Fitting an antibody to a bacterial MpsC domain

A proline flanked by two glycines sits in a loop of our target, a bacterial Na+-translocating membrane potential-generating system MpsC domain-containing protein. The site around it mixes hydrophobic and charged side chains.

Target sequence: MSIIPDFLLKRIYRKGSLRETAEGIAFDLKNILGPGIITGINFIIINDVVYQSPVIKIISSDFATIAEQINNENPLLVKLNQEITCLLDGAKGLQDGINKIIVELISRDVGKVQVTLTDTI

Starting antibody Fv: VH: QVQLQQSGPRLVRPSQTLSLTCAISGDSITNTDYSWSWIRQSPSRGLEWLGRTMYDSRFYNDYAVSVKSRITVNPDTSRNQFTLQLNSVTPEDTALYYCARLPPVPTPNLADYWGQGTLVTVSS VL: QSALTQPASVSGSPGQSITISCTGTSSYNIEHGLVTWYQQHPDKAPKVLLYYDNNRPSGVSSRFSGSKSGNTASLTISGLQAEDQADYHCSSAKFLTNPVFGGGTKLTVL

This is the structural model for those sequences.
Amino acid sequence: MSIIPDFLLKRIYRKGSLRETAEGIAFDLKNILGPGIITGINFIIINDVVYQSPVIKIISSDFATIAEQINNENPLLVKLNQEITCLLDGAKGLQDGINKIIVELISRDVGKVQVTLTDTI
Amino acid sequence: QVQLQQSGPRLVRPSQTLSLTCAISGDSITNTDYSWSWIRQSPSRGLEWLGRTMYDSRFYNDYAVSVKSRITVNPDTSRNQFTLQLNSVTPEDTALYYCARLPPVPTPNLADYWGQGTLVTVSS
Amino acid sequence: QSALTQPASVSGSPGQSITISCTGTSSYNIEHGLVTWYQQHPDKAPKVLLYYDNNRPSGVSSRFSGSKSGNTASLTISGLQAEDQADYHCSSAKFLTNPVFGGGTKLTVL
């Protein structure tokens, strides 16, 4: 169970970062929650479209990986203030106006965490 | 200057409720950058975080697993204070109780202002 | 039992350097957590000495320094002074967790 209120989780999102690129849909996060160990990324939902781990790329200045490779034996260490781009490979179809993003991940220390974000295009 | 002023009884009988109050000056209990916590200290257990309240549009509470079934932290915006209620106390709850201000993230272990402390004895 | 292990006491003479350890237990690993150190004089509330493992708040002497290697954090006090005689507590917190504390260390200045 998450022990942090949703409003704190939402602060990791960089407003205005949701975009379509040549490679897919991307958005940016900054880890202001503290250093953590991520053992899974279950899915990302954009509006009502579910993207599973094989197409979710996690990119930072010092690493790039895909969500499918993140597990208990190969966790992702996220540092305090680390900036991360999530790229949904091949994804298209952002709406004018409000778009909704749902991210579900697994933290070694707290288990399943789900955050809902919104952005306007 | 932020100050935290504690009040409450110092002797509580077993099975009763321990109740303490922390009054805040120099800051607001609705300041979204901070949480407001209770921490206790005993010779045998050292410092132990008990729980907190924090505000964004409404109050959220979070409690240590060890006391979660017995604890309530109550914010009071009109008096700019918060209370600790710990039910069904035993002699194991005898401790020096502090209130403190901590950020909820990224360093929830960084308590920068503390109350003066209240030694609560649980004894018949 | 505390989640973090500290020696119960340490001692040193004025002018010496001393180190206080804080080690995670089987129930709590601190390698990827954030460590805060507190100084507590008798009958007073704890005061922050170091946060983020080795950062000093304004007004804390540069004689206090911190380090962390693996599951052990260390507080070093150089140029030991009589007023350093106090209890020292380590605390750790991780992504979305509640803070935990060590059992405390009593420093005696001989």

All structures and changes in binding here are computed rather than measured. Antibody residues are marked HC (heavy chain) or LC (light chain) and numbered sequentially along each chain; unmarked residues belong to the target.

The first design makes LC Leu34Lys, replacing a leucine that rests on that proline, Pro35. Predicted binding falls sharply, and the starting antibody remains the current lead. No reliable pose emerges, perhaps because a charge suits this nonpolar spot poorly.

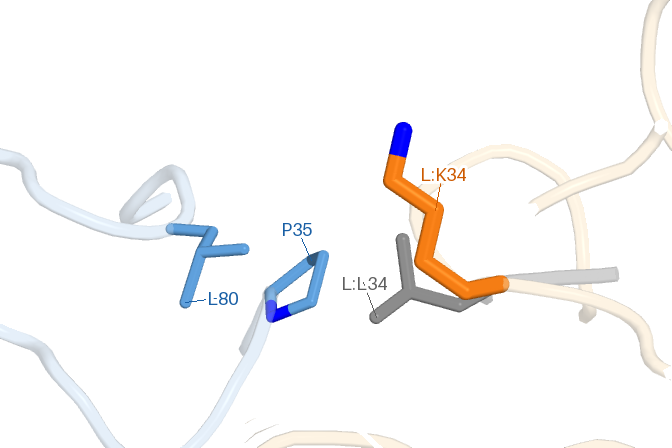
LC Leu34Lys, with the old side chain gray, the new one orange, and target Pro35 and Leu80 blue. Only one of the repeated predictions is pictured each time, with dashes for its possible hydrogen bonds; the text follows the consensus of the predictions, so the two can differ.

LC Asn29Asp changes a residue with no consistent target contact. Carrying it, the antibody is predicted to bind more strongly and becomes the current lead. The aspartate forms a salt bridge with Arg108, which apparently outweighs repulsion from nearby Asp109.

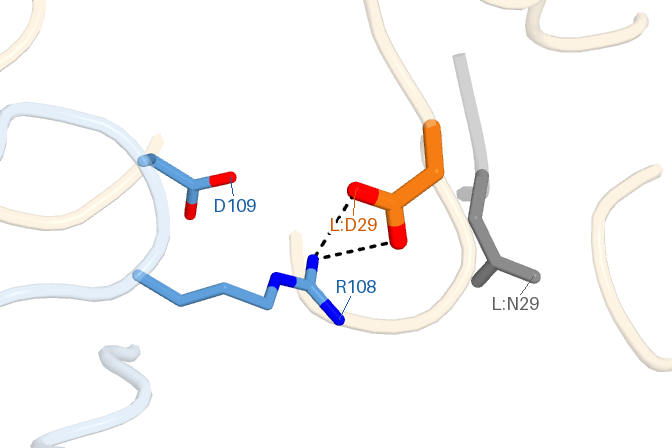
LC Asn29Asp beside Arg108 and Asp109.

HC Pro104Ala/LC Leu96Gln alters a proline touching Leu8 and a leucine nestled among Ile4, Leu9, Val110 and Val113. The computed effect is a large reduction in binding, so both are dropped. The pose is uncertain; a polar glutamine in that greasy cluster is a plausible cause, though the alanine may contribute.

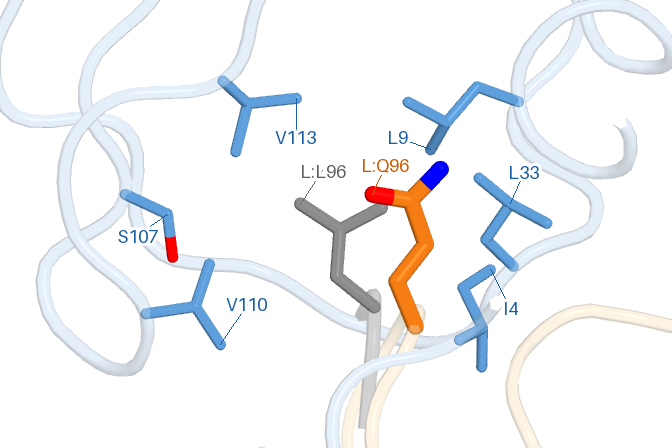
LC Leu96Gln laid onto the earlier pose, among Ile4, Leu9, Val110 and Val113.

HC Thr32Arg/LC Leu34Asp replaces a threonine whose backbone hydrogen-bonds to Arg11 and the leucine now touching Pro35 and Leu80. The pair is likely a setback and is discarded. The arginine keeps the hydrogen bond but brings like charge near Arg11, while the aspartate loses Leu80. Either could hurt.

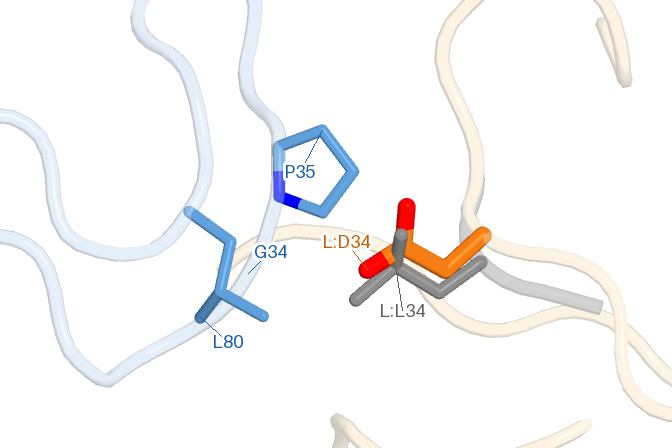
LC Leu34Asp near Gly34, Pro35 and Leu80.

LC Tyr52Asp removes a ring lying against Leu80. The prediction shows essentially no change, and the current lead stays. The aspartate only grazes Leu80, suggesting that the ring's contact is dispensable.

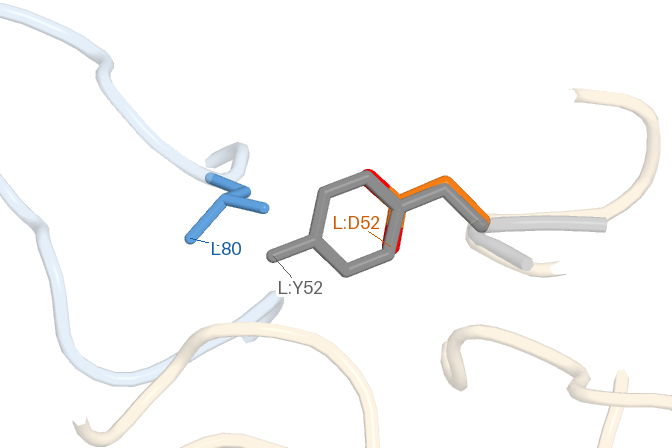
LC Tyr52Asp next to Leu80.

LC Ala93Tyr/Lys94Asn changes an alanine that brushes Pro35 and a lysine salt-bridged to Asp109. Predicted binding drops steeply, and neither is kept. Without a dependable pose, lost charge pairing and crowding by the tyrosine are only guesses.

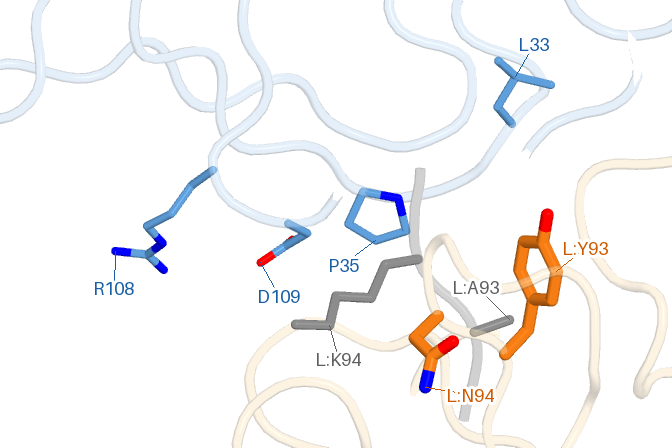
LC Ala93Tyr/Lys94Asn with Pro35, Arg108 and Asp109.

HC Pro106Trp/LC Lys94Leu replaces the same lysine and a proline touching Leu33 and Leu80. The modelled interaction is weaker than that of the current lead, which stands. The tryptophan finds no stable contact, and the leucine touches Pro35 but cannot pair with Asp109. Both losses may matter.

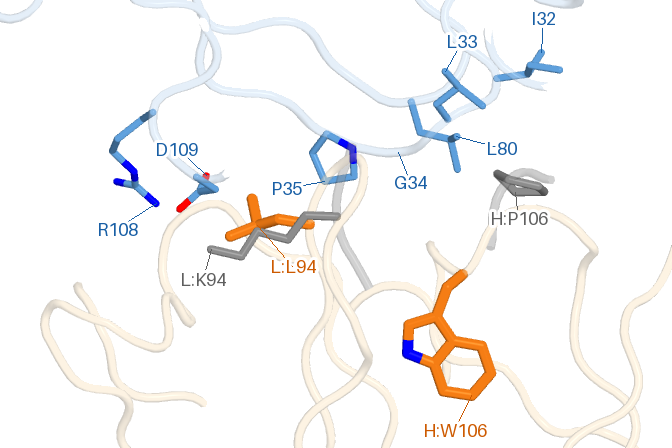
HC Pro106Trp/LC Lys94Leu with Leu33, Pro35, Leu80 and Asp109.

LC His32Tyr/Phe95Met changes a histidine on Ile37 and a phenylalanine against Asn31, Leu33, Gly36 and Ile38. The predicted effect is an improvement, making this the current lead. The tyrosine reaches both Ile37 and Leu77, while the methionine retains Leu33, Gly36 and a backbone hydrogen bond with Pro35. The larger ring's extra packing may help, but this design cannot separate the two substitutions.

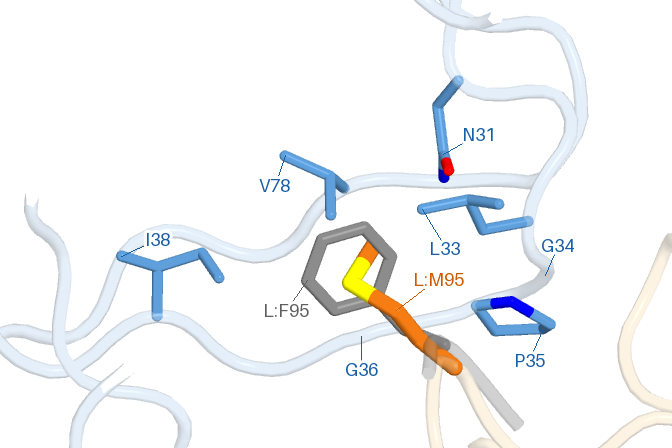
LC Phe95Met beside Leu33, Pro35, Gly36 and Ile38.

HC Pro104Leu/LC Met95Phe enlarges the proline on Leu8 and restores phenylalanine against Leu33 and Gly36. It is likely a wash and is not adopted. The leucine adds Phe7, but HC Met54 and HC Val105 lose Leu8, possibly cancelling the gain. The phenylalanine makes the same contacts as methionine.

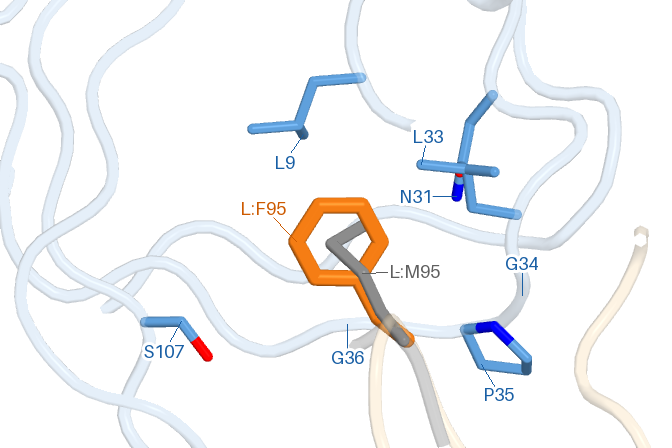
LC Met95Phe with Leu33, Pro35 and Gly36.

HC Pro104Leu/LC Lys94Arg again replaces the proline on Leu8, this time along with the lysine paired to Asp109. The prediction is favorable, and both join the current lead. The leucine covers Phe7 and Leu8, while the arginine keeps the salt bridge and also lies against Pro35 and Ile37. Given the previous design, arginine is the likelier contributor, though it is not tested alone.

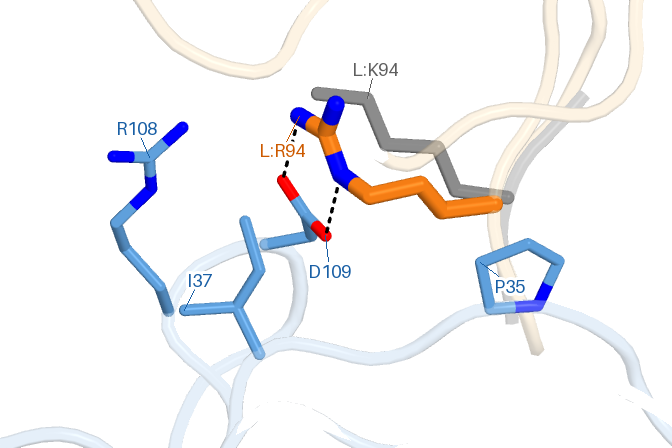
LC Lys94Arg among Pro35, Ile37, Arg108 and Asp109.

LC Pro57Ala/Met95Phe changes a proline with no lasting contact and the methionine lying along Leu33 through Gly36. Predicted binding stays put, as does the current lead. The alanine remains uninvolved, and the phenylalanine trades Gly34 and Pro35 packing for Leu9 and Ile38 while keeping the backbone bond. Either hydrophobic residue seems to serve, which points to LC Tyr32 for the earlier gain.

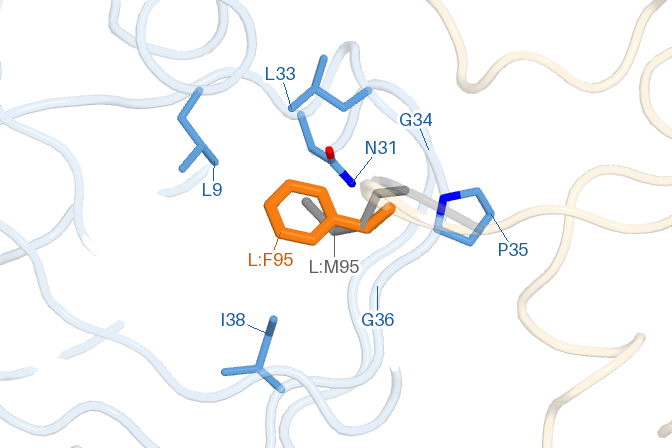
LC Met95Phe with Leu9, Leu33, Pro35 and Ile38.

LC Tyr28Ile/Met95Phe pairs that same methionine substitution with the replacement of a tyrosine spanning Ile37 and Leu77. This antibody is expected to bind more weakly and is set aside. The isoleucine touches Ile37 and Arg108 but misses Leu77. Since phenylalanine appears tolerated in other designs, losing the tyrosine is the likelier cause.

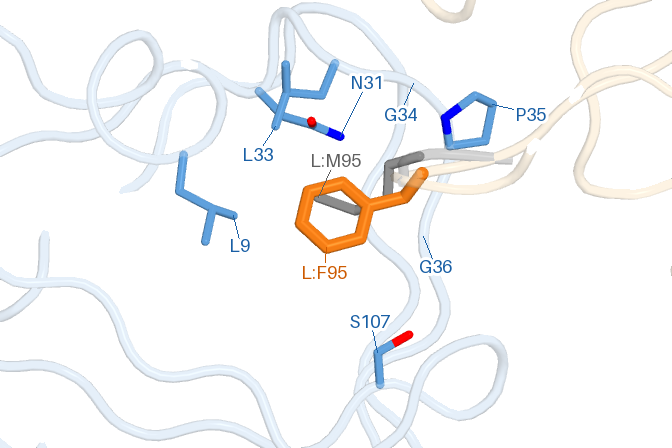
LC Met95Phe alongside Leu33, Gly34, Pro35 and Gly36.

LC Ala93Asn/Thr97Ser changes an alanine now without a regular contact and a threonine against Asp109. The computed effect is an improvement, and this becomes the current lead. The asparagine skims Pro35 and the serine stays on Asp109, which explains little. The benefit may be indirect, as LC Asp29 regains its bridge to Arg108 and HC Pro106 its contact with Leu33, though other contacts disappear.

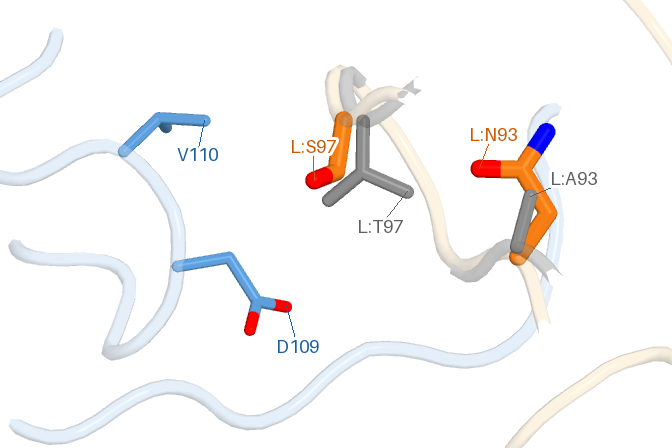
LC Ala93Asn/Thr97Ser near Asp109 and Val110.

HC Tyr60Phe/Pro106Leu alters a tyrosine on Pro5 and Phe7 and the proline on Leu33 and Leu80. It is likely a setback and is not kept. The phenylalanine preserves the tyrosine's contacts, whereas the leucine exchanges the proline's packing for a backbone hydrogen bond with Ile32. As with tryptophan earlier, a larger residue seems to fit less well than proline.

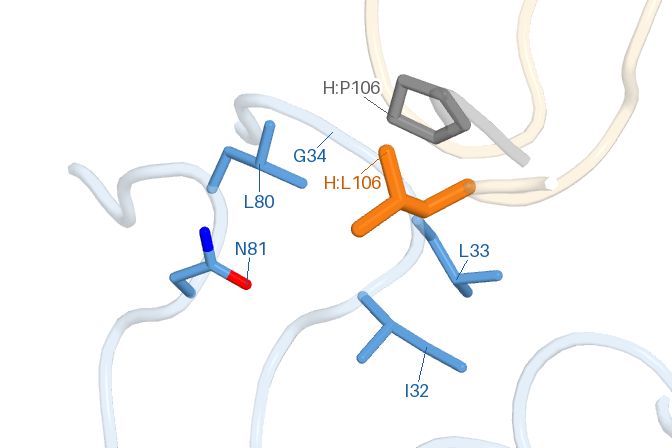
HC Pro106Leu with Ile32, Leu33 and Leu80.

LC Arg94Tyr replaces the arginine that touches Pro35 and Ile37 and pairs with Asp109. The prediction is strongly unfavorable, so arginine stays. The tyrosine still touches Asp109 but loses the salt bridge and both nonpolar contacts, suggesting that this position needs a long, positively charged side chain.

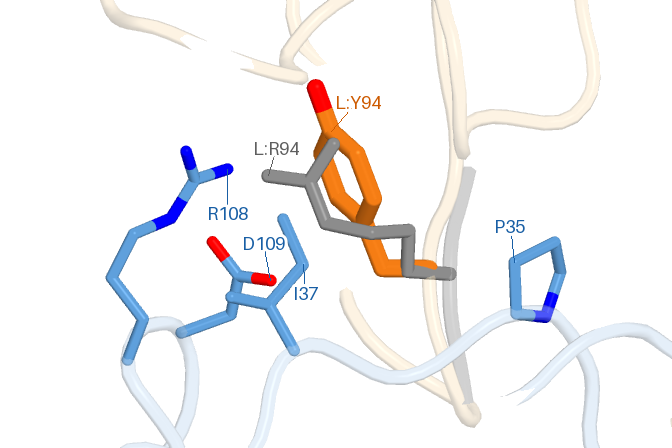
LC Arg94Tyr among Pro35, Ile37, Arg108 and Asp109.

LC Leu96Gln/Ser97Lys changes the leucine surrounded by Ile4, Leu8, Leu9, Leu33 and Val110, plus the serine on Asp109. Predicted binding goes far down, and both are rejected. The lysine gains a salt bridge with Asp109, but the glutamine keeps only Ile4 and Leu8. The new charge pair apparently cannot repay the lost hydrophobic packing and lost bonds to Arg108.

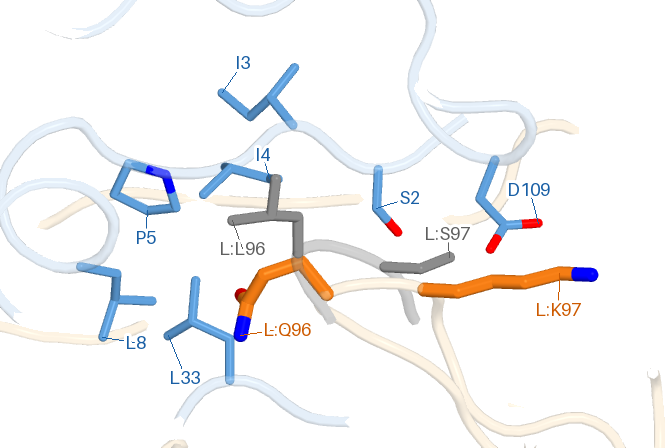
LC Leu96Gln/Ser97Lys with Ile4, Leu8, Leu33 and Asp109.

LC Leu34Val/Leu96Val shortens two leucines, one on Pro35 and Leu80 and the other in that same hydrophobic cluster. The modelled interaction is far weaker than that of the current lead, which is retained. LC Val34 loses Leu80, and LC Val96 loses Leu9 and Val110. Both remain nonpolar, so reach probably matters too, though their shares of the loss are unknown.

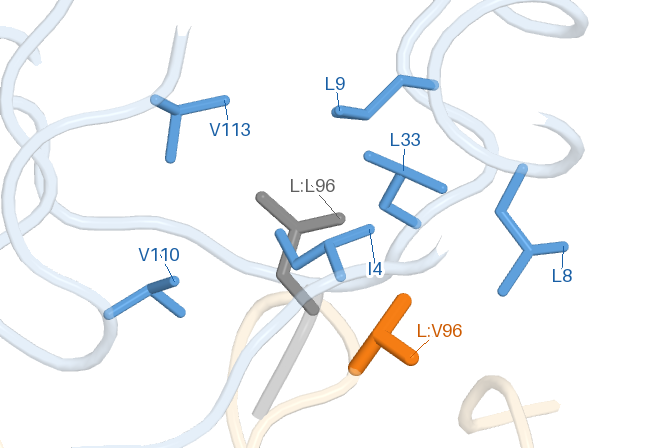
LC Leu96Val among Ile4, Leu8, Leu9, Leu33 and Val110.

The best design overall combines HC Pro104Leu with LC Asn29Asp/His32Tyr/Ala93Asn/Lys94Arg/Phe95Met/Thr97Ser and is predicted to bind far better than the starting antibody, with a confidently modelled interface.

Final sequence: VH: QVQLQQSGPRLVRPSQTLSLTCAISGDSITNTDYSWSWIRQSPSRGLEWLGRTMYDSRFYNDYAVSVKSRITVNPDTSRNQFTLQLNSVTPEDTALYYCARLPLVPTPNLADYWGQGTLVTVSS VL: QSALTQPASVSGSPGQSITISCTGTSSYDIEYGLVTWYQQHPDKAPKVLLYYDNNRPSGVSSRFSGSKSGNTASLTISGLQAEDQADYHCSSNRMLSNPVFGGGTKLTVL

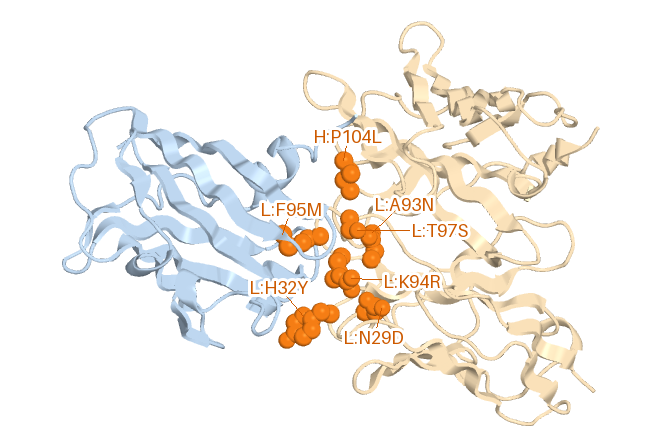
The final complex, with the target pale blue, the antibody pale orange and the substituted side chains as orange spheres.

The predictions favor a binder that surrounds the Pro35 loop with hydrophobic side chains of sufficient reach: leucine at LC 96 for the cluster around Ile4, Leu9 and Val110, leucine at LC 34 for Pro35 and Leu80, and methionine or phenylalanine at LC 95, backbone-bonded to Pro35. Tyrosines at LC 28 and LC 32 cover Leu77, proline suits HC 106, and leucine fits at HC 104. For the neighboring charges, they favor aspartate at LC 29 facing Arg108 and a positive residue, probably best arginine, at LC 94 facing Asp109. They disfavor designs that put charge at LC 34 or a polar residue at LC 96, shorten those two leucines, enlarge HC 106 or remove the positive charge at LC 94.